# Editing a minibinder against a MOSC domain

The binder covered a surface made mostly of loops, with a short helical segment and parts of two strands, on a MOSC domain-containing protein from Paenibacillaceae. Hydrophobic side chains lay there among charged and polar ones, and the 91-residue minibinder faced them mainly with its third and fifth helices.

Target sequence: MADYKAPNPEDPNLMSVDLASILIITDSSLRRLESIWGKKLDKRRFRANIIVSLDENTFDETAWIGKQLSFGDAELKVESYCERCSIITLDPDTFERDATLLKKVNEQMNLCFGLYASVIKPGQIRIGQKVYLFD

Starting binder: QIPRSLRISKELLKQPLNARSFRRVRRFILRTPLLSDRQKEIFREVLREVFEKHGVEFDEDVDLEEPFKNPVFRNQLRAILSFFLDLIASQ

A model of the two together, with the target as the first chain:
């Protein structure tokens, strides 16, 4: 089961979805990358617009490309992978650089982490709102 | 003065990014006394990386109208601006 999770704990509970390109990551992908990297991974490095929480760690959101996500009133189409740059190597609190994170993403994820989606139907989403994947 | 400019810059990022708003937020980040010269150098470095990835010349005079039609380019720039605005806010 999937639901919306705020990308930053300090963000409001409600988000309007009307951007031309939406960056999506999942809790399971964050845990997987954290395991690969071997260090505590701060999700703020990735600057996602939407975080989707999955019930199972084995679900792979890369199968979502070409499919649609429904968040109540809003509908998105998953278009492509997000190619990462060196900004992810910077600690968001200390600004210390650790290049090994980008090396792991490059070596094991073809330099990609996260998915870009386009907005099919604009709307608002709330923390805990169910997410449905279809066609 | 700085808190107001920070709020204005964050408000600009709530709208789709365009060449004018990008330049305004970039100028604020580069001029703030709250970032070190090294932090500003890294800011320029990560911007250059995104520009080069998309085949856009990294020059103050480059026409950004056409590149800003690419929504992926805009989102990647927004992420960089957002990161550095949050860094400034934490100072």
């Amino acid at each position: 089961m999937a639901d919306y999770k705020a990308p930053n704990p300090e963000d409001p509970n409600l988000m309007s979805v009307d951007l031309a390109s939406i960056l999506i990551i999942t809790d399971s992908s964050l845990r997987r990358l954290e395991s690969i990297w071997g260090k505590k991974l701060d999700k703020r490095r990735f600057r996602a617009n939407i975080i989707v929480s999955l019930d199972e760690n084995t679900f792979d959101e890369t199968a979502w490309i070409g499919k649609q996500l429904s968040f109540g009133d809003a509908e998105l189409k998953v278009e492509s992978y997000c190619e990462r740059c060196s900004i992810i190597t910077l600690d968001p609190d200390t600004f210390e650089r650790d290049a090994t994170l980008l090396k792991k993403v490059n070596e094991q994820m073809n330099l990609c982490f996260g998915l870009y989606a386009s907005v099919i139907k604009p709307g608002q989403i709330r923390i805990g709102q169910k997410v449905y994947l279809f066609d | 003065q700085i808190p107001r400019s920070l709020r204005i810059s964050k408000e600009l990022l709530k709208q789709p990014l365009n060449a004018r708003s990008f330049r305004r937020v970039r100028r604020f980040i580069l001029r703030t006394p709250l970032l070190s010269d090294r932090q500003k150098e890294i800011f320029r470095e990560v911007l250059r990386e995104v520009f080069e990835k998309h085949g856009v010349e990294f020059d103050e005079d480059v026409d950004l109208e056409e590149p800003f039609k690419n929504p992926v380019f805009r989102n990647q720039l927004r992420a960089i601006l957002s990161f550095f605005l949050d860094l400034i806010a934490s100072q």

Every structure and every effect on binding described here came from a computer prediction, not a measurement. Each round edited the parent sequence, meaning the best design up to that point, and was compared with it.

## Round 1: Q to V at position 39, K to G at position 53, R to K at position 74

In helix 3, Q39 rested against target F95 and K53 grazed target E83 and R84. R74, in helix 5, had no stable contact. The edits were predicted to leave binding about unchanged, and the parent sequence was kept. V39 still met target F95, while G53 and K74 made no lasting contact, suggesting that the original side chains contributed little.

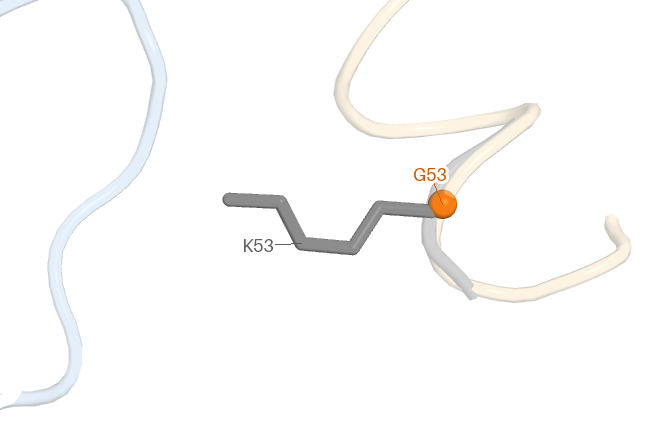
K to G at position 53, with no target residue near enough to draw; close-ups show old side chains in gray, new ones in orange and target residues in blue. These views use one predicted model apiece and draw its polar contacts as dashes; the text counts only contacts that most of the models share.

## Round 2: E to T at position 49, K to E at position 53, F to E at position 84

E49, in helix 3, hydrogen-bonded to target S86, K53 sat at the margin, and F84, in helix 5, lay against target F95. This variant's predicted affinity sank far below that of the parent sequence. The binder could not be placed reliably, so no contacts were available to explain the loss.

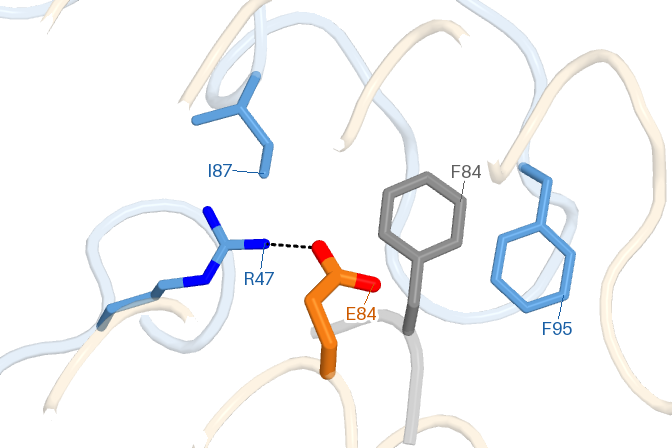
F to E at position 84, with target R47, I87 and F95.

## Round 3: F to E at position 84

This edit alone replaced the ring that met target F95. Association seemed to deteriorate sharply in the model. E84 hardly reached target F95. A carboxylate is costly to shield from water, so placing one beside this hydrophobic patch was the likely problem, and it could have accounted for round 2 as well.

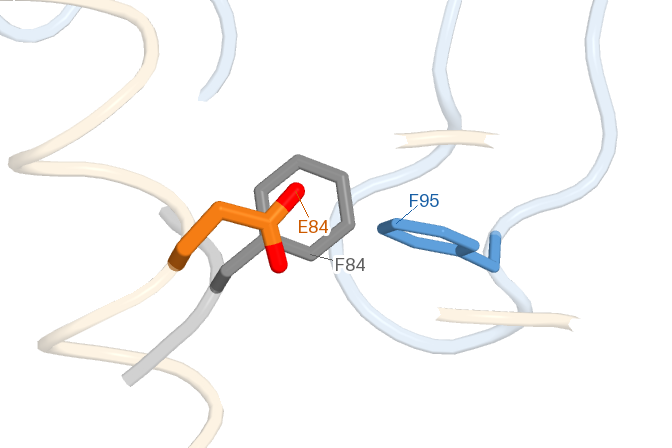
F to E at position 84, beside target F95.

## Round 4: I to T at position 80

Consider I80, which pressed on target I87 from helix 5. Its replacement had little predicted effect on binding and was not carried forward. T80 kept the contact, probably because threonine shares isoleucine's branching next to the backbone. Binder Q76 traded its hydrogen bond to the backbone of target E83 for one to target Y116.

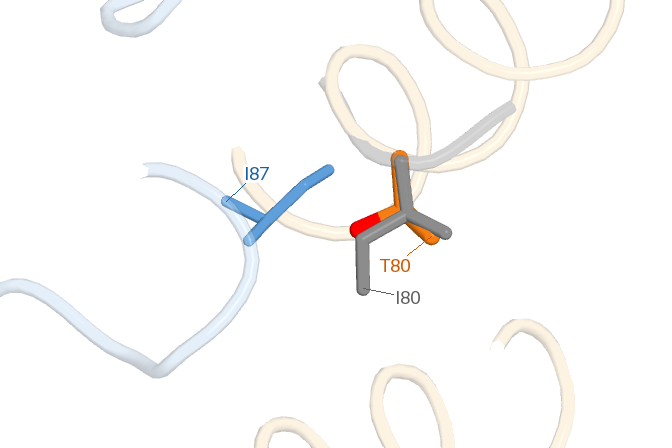
I to T at position 80, beside target I87.

## Round 5: E to D at position 49, I to A at position 80, S to T at position 82

E49 bonded to target S86, I80 covered target I87, and S82, in helix 5, hydrogen-bonded to target R47. Computed affinity fell well below that of the parent sequence. D49 kept its bond and added a salt bridge to target R97, but A80 scarcely reached target I87, and T82 touched target R47 without bonding. Either loss could have outweighed the new bridge.

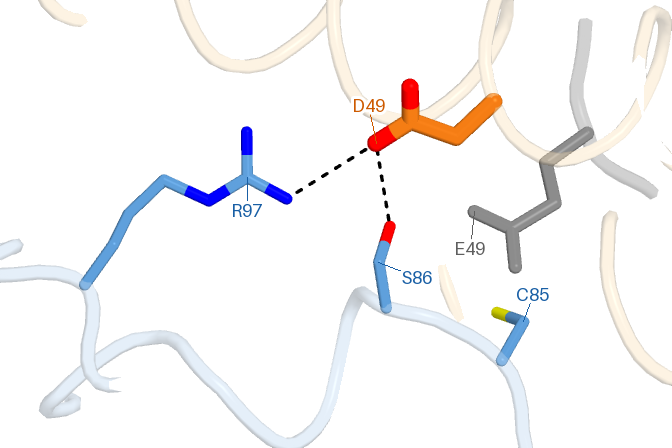
E to D at position 49, with target C85, S86 and R97.

## Round 6: I to L at position 42, E to P at position 57, L to F at position 81

I42, in helix 3, leaned on target L90 and F95. Neither E57, in a loop, nor L81, in helix 5, had a stable contact. With these edits, predicted association improved, and the variant became the parent sequence.

L42 only brushed target L90 and F95, while P57 and F81 stayed clear of the target. Binder Q39 and F84 lost contact with target F95, and binder K14 gained a backbone hydrogen bond to target A20. These contacts did not readily explain the gain, and no single edit could be credited.

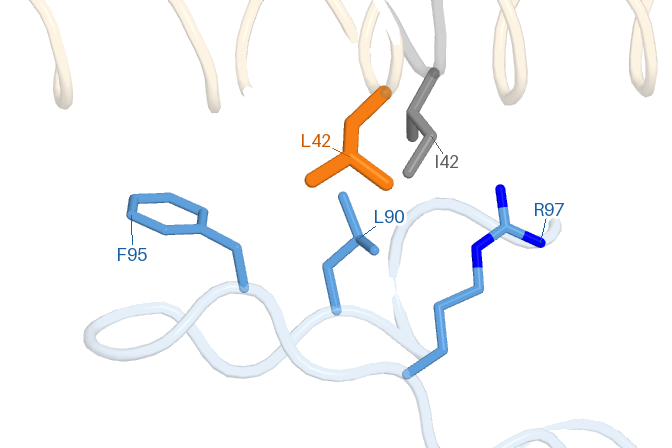
I to L at position 42, with target L90, F95 and R97.

## Round 7: V to R at position 72, D to S at position 86, L to W at position 87

Along helix 5, V72 touched target E83, D86 formed a salt bridge with target R47, and L87 met target F95. Predicted binding hardly changed, so the parent sequence stayed. In a shifted pose, S86 merely touched target R47 and W87 still met target F95. New salt bridges, from R72 to target E83 and from binder R74 to target D18, may have offset the lost one.

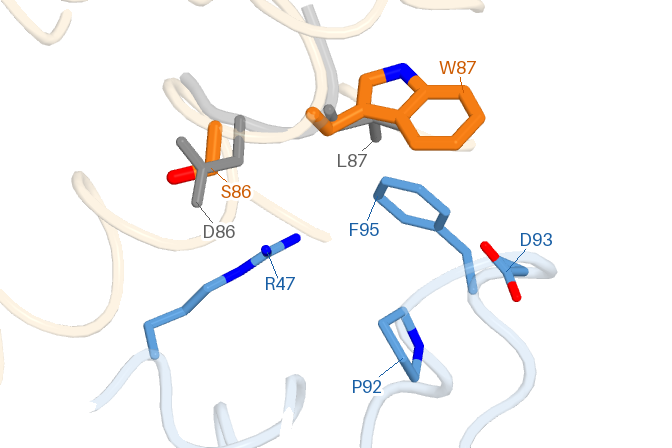
L to W at position 87 and D to S at position 86, with target R47, P92, D93 and F95.

## Round 8: K to D at position 14, R to L at position 38, E to Q at position 45

K14, in helix 1, paired with target D18, touched target L19 and bonded to target A20 through the backbone. In helix 3, R38 skimmed target T94 and F95, and E45 formed a salt bridge with target R97. The variant's predicted affinity dropped below that of the parent sequence. D14 and L38 had no lasting contacts, and Q45 only grazed target R97. Removing the complementary charges was a plausible cause.

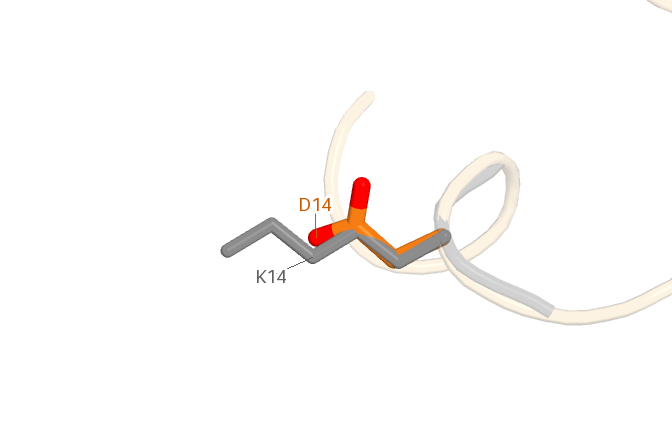
K to D at position 14, with no target residue near enough to draw.

## Round 9: P to A at position 16, R to M at position 38, I to L at position 80

P16 rested on target A20 from a loop, R38 skimmed target T94 and F95, and I80 contacted target C85 and I87. Modelled association deteriorated greatly. The pose moved, A16 barely reached target A20, M38 touched nothing consistently, and L80 retained only target I87. Leucine's different branching may have fitted poorly, though the loss of proline's rigidity could also have mattered.

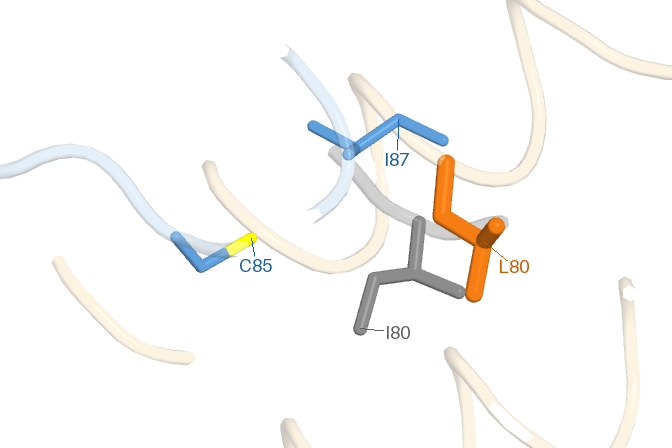
I to L at position 80, with target C85 and I87.

## Round 10: Q to E at position 76, I to Y at position 80, D to A at position 86

In helix 5, Q76 bonded to the backbone of target E83 and touched target C85. I80 covered target C85 and I87, and D86 paired with target R47. The edits were predicted to hurt binding badly. No dependable pose emerged, leaving the added charge, the bulky ring and the removed salt bridge all as possible causes.

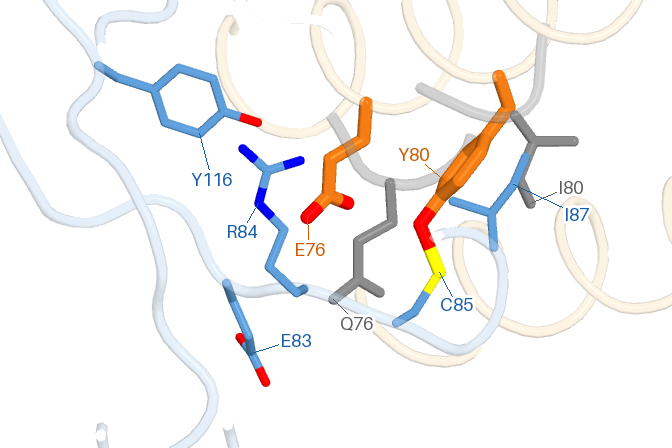
I to Y at position 80 and Q to E at position 76, with target E83, R84, C85, I87 and Y116.

## Round 11: V to L at position 46, R to E at position 78, S to Q at position 82

V46, in helix 3, met target I87. In helix 5, R78 grazed target L19 and S82 bonded to target R47. Expected affinity sank far below that of the parent sequence. L46 spread over target S86, I87 and L90, but E78 made no stable contact, Q82 touched target R47 without bonding, and binder K14 left target L19 and A20. The larger side chains may have crowded the interface.

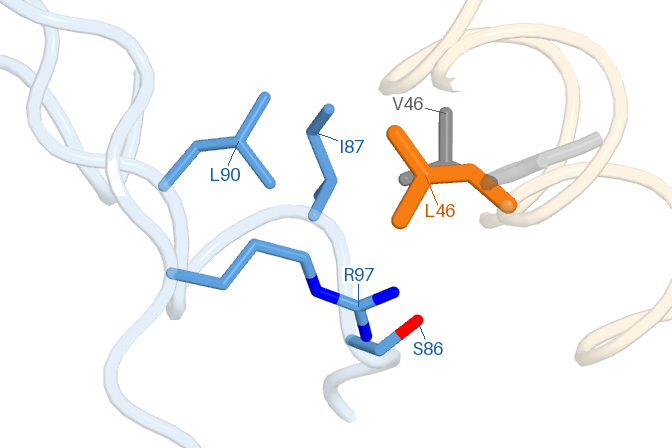
V to L at position 46, with target S86, I87, L90 and R97.

## Round 12: Q to M at position 15, L to I at position 42, K to L at position 53

All three residues made only glancing contacts: Q15, in a loop, with target A20, L42 with target L90 and F95, and K53 with target E83 and L111. Association seemed to weaken in the prediction. M15 made no stable contact, L53 grazed target L111, and I42 sat more firmly on target L90 and F95. However, the pose shifted, and binder K14 and Q76 lost their bonds to the target backbone. Closer local packing apparently did not ensure a better overall fit.

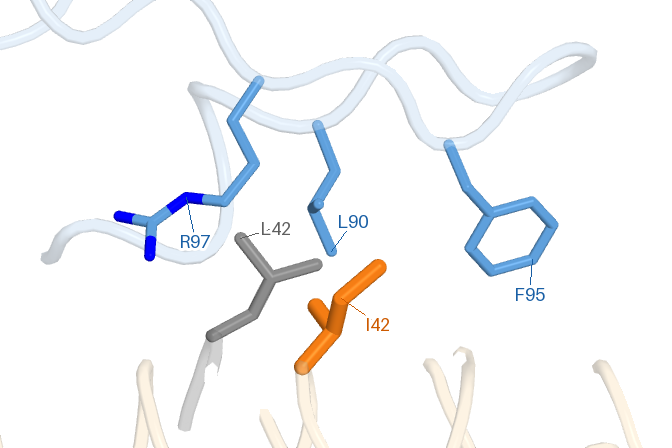
L to I at position 42, with target L90, F95 and R97.

## Round 13: D to R at position 86

This edit reversed the charge of the residue paired with target R47. It was predicted to hurt binding. R86 lay against that arginine, the pose shifted, and binder K14 left target L19 and A20. Since neutral serine had been tolerated among the round 7 edits, repulsion probably mattered beyond the loss of the salt bridge.

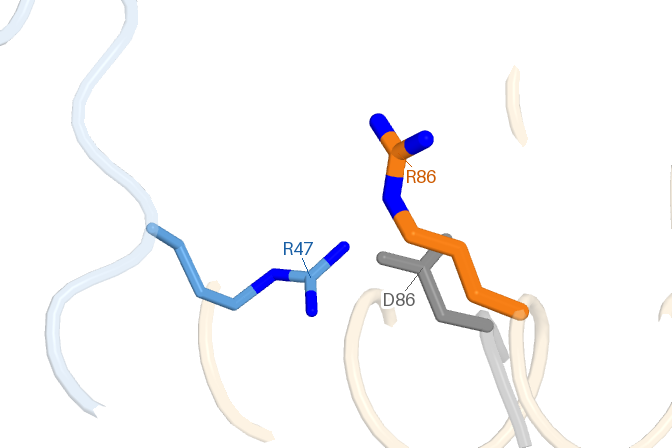
D to R at position 86, beside target R47.

## Round 14: Q to M at position 15, A to R at position 79, F to M at position 83

Q15 grazed target A20. In helix 5, A79 brushed target R47 and I87, while F83 nestled among target I87, L90, P92 and F95. Predicted affinity stayed about level, and the parent sequence was retained. In a shifted pose, the new M15 remained peripheral, and M83 met target R45, R47, I87 and F95. R79 hydrogen-bonded to target N49 and the backbones of target S21 and R47. Methionine may have been an adequate hydrophobic substitute, or R79 may have compensated.

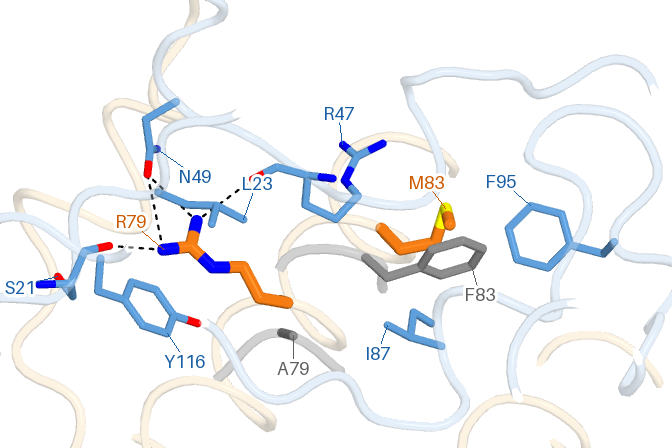
F to M at position 83 and A to R at position 79, with target S21, L23, R47, N49, I87, F95 and Y116.

## Round 15: E to I at position 49, R to K at position 78, S to A at position 82

E49 engaged target S86 and R97, R78 grazed target L19, and S82 bonded to target R47. Computed association deteriorated steeply. The pose moved, I49 simply rested on target S86, K78 had no stable contact, and A82 hardly reached target R47. Neither isoleucine nor alanine offers side-chain hydrogen bonds, which probably made them poor partners for these polar residues.

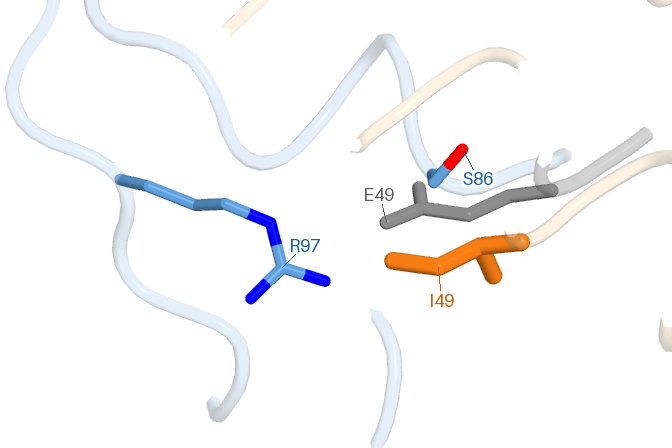
E to I at position 49, with target S86 and R97.

## Round 16: P to E at position 71

Consider P71, in helix 5, which had no stable target contact. Its replacement was predicted to help binding, and the variant became the parent sequence. E71 had no stable contact either, so the interface gave no direct explanation. Glutamate may have suited the helix better or altered longer-range electrostatics.

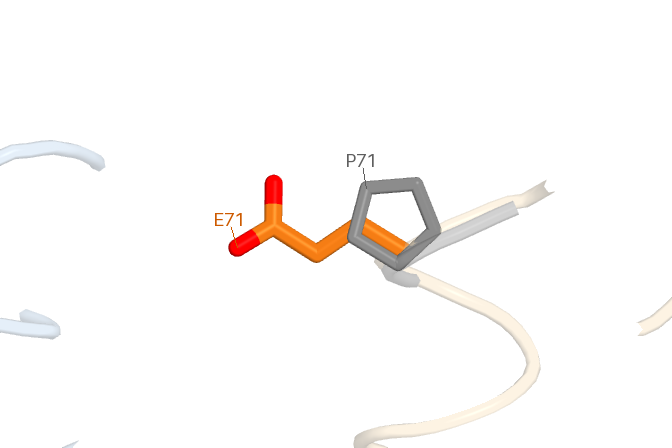
P to E at position 71, with no target residue near enough to draw.

## Round 17: L to K at position 47

Binder L47, in helix 3, made no lasting contact with the target. The variant's predicted affinity stayed roughly level, and the edit was not kept. K47 also stayed off the target, which probably explained why its charge was tolerated.

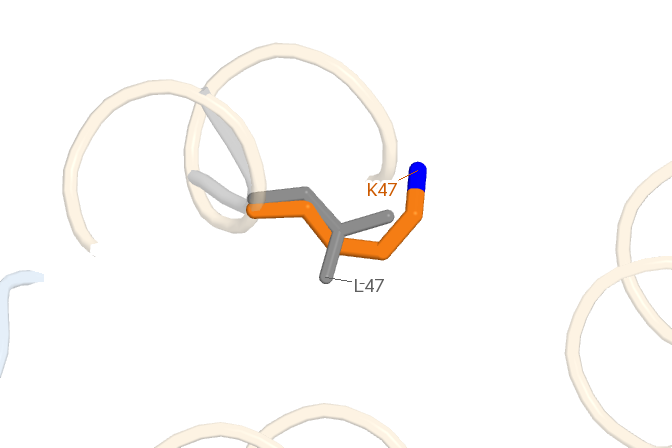
L to K at position 47, with no target residue near enough to draw.

## Round 18: F to H at position 83

F83 lay among target R47, I87, L90, P92 and F95. With histidine, modelled association deteriorated markedly. H83 kept only target I87 and F95, and binder S82 lost a backbone hydrogen bond to target R47. Taken with the methionine in round 14, this suggested that hydrophobic bulk mattered more here than having a ring.

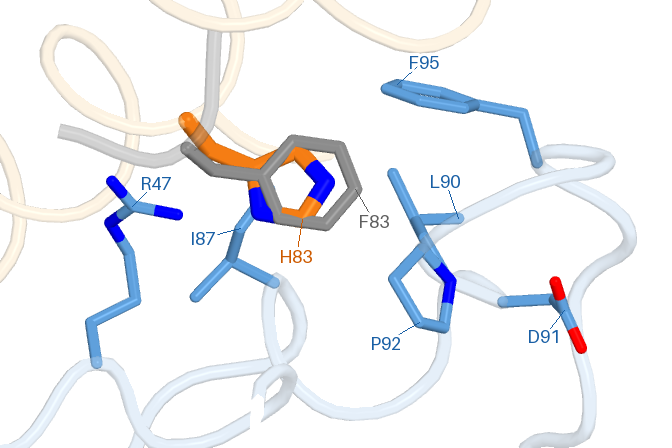
F to H at position 83, with target R47, I87, L90, D91, P92 and F95.

## Round 19: Q to E at position 76

Q76 hydrogen-bonded to the backbone of target E83 and touched target C85. The edit was predicted to hurt binding severely. E76 still touched target C85, but binder I80 no longer did. The edit removed a hydrogen-bond donor and put a negative charge near target E83. Because that backbone bond had been exchangeable in round 4, repulsion was the likelier cause, and it may also have contributed to round 10.

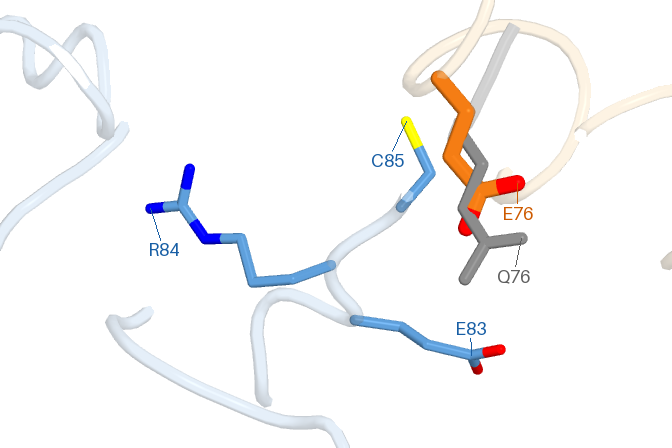
Q to E at position 76, with target E83, R84 and C85.

## The resulting design

The best design came from round 16. It carried I to L at position 42, E to P at position 57, L to F at position 81 and P to E at position 71. Its predicted binding was far better than that of the starting binder, and its interface was modelled with confidence.

Final binder: QIPRSLRISKELLKQPLNARSFRRVRRFILRTPLLSDRQKELFREVLREVFEKHGVPFDEDVDLEEPFKNEVFRNQLRAIFSFFLDLIASQ

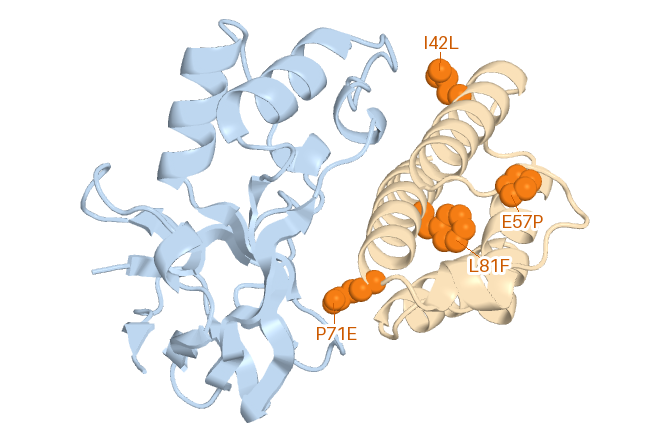
The final complex, with the target in pale blue, the binder in pale orange and side chains that differ from the start as orange spheres.

## What the predictions favored on this target

The predictions favored a hydrophobic center over target C85, I87, L90, P92 and F95. Binder F83 and F84 supplied bulk, flanked by L42, V46, V50 and L87. Position 80 appeared to suit a compact side chain branched near the backbone, either isoleucine or threonine.

Around that center, they favored polar partners: binder S82 and D86 for target R47, E45 and E49 for target R97, E49 also for target S86, and neutral Q76 beside target E83. Binder K14 and P16 covered the target loop around A20. Evidence for several of these came only from combined edits.

The clearest things to avoid were negative charge at binder positions 76 and 84, positive charge at 86, and histidine at 83. With those interface preferences preserved, positions off the contact surface were worth exploring, since both predicted gains included edits there.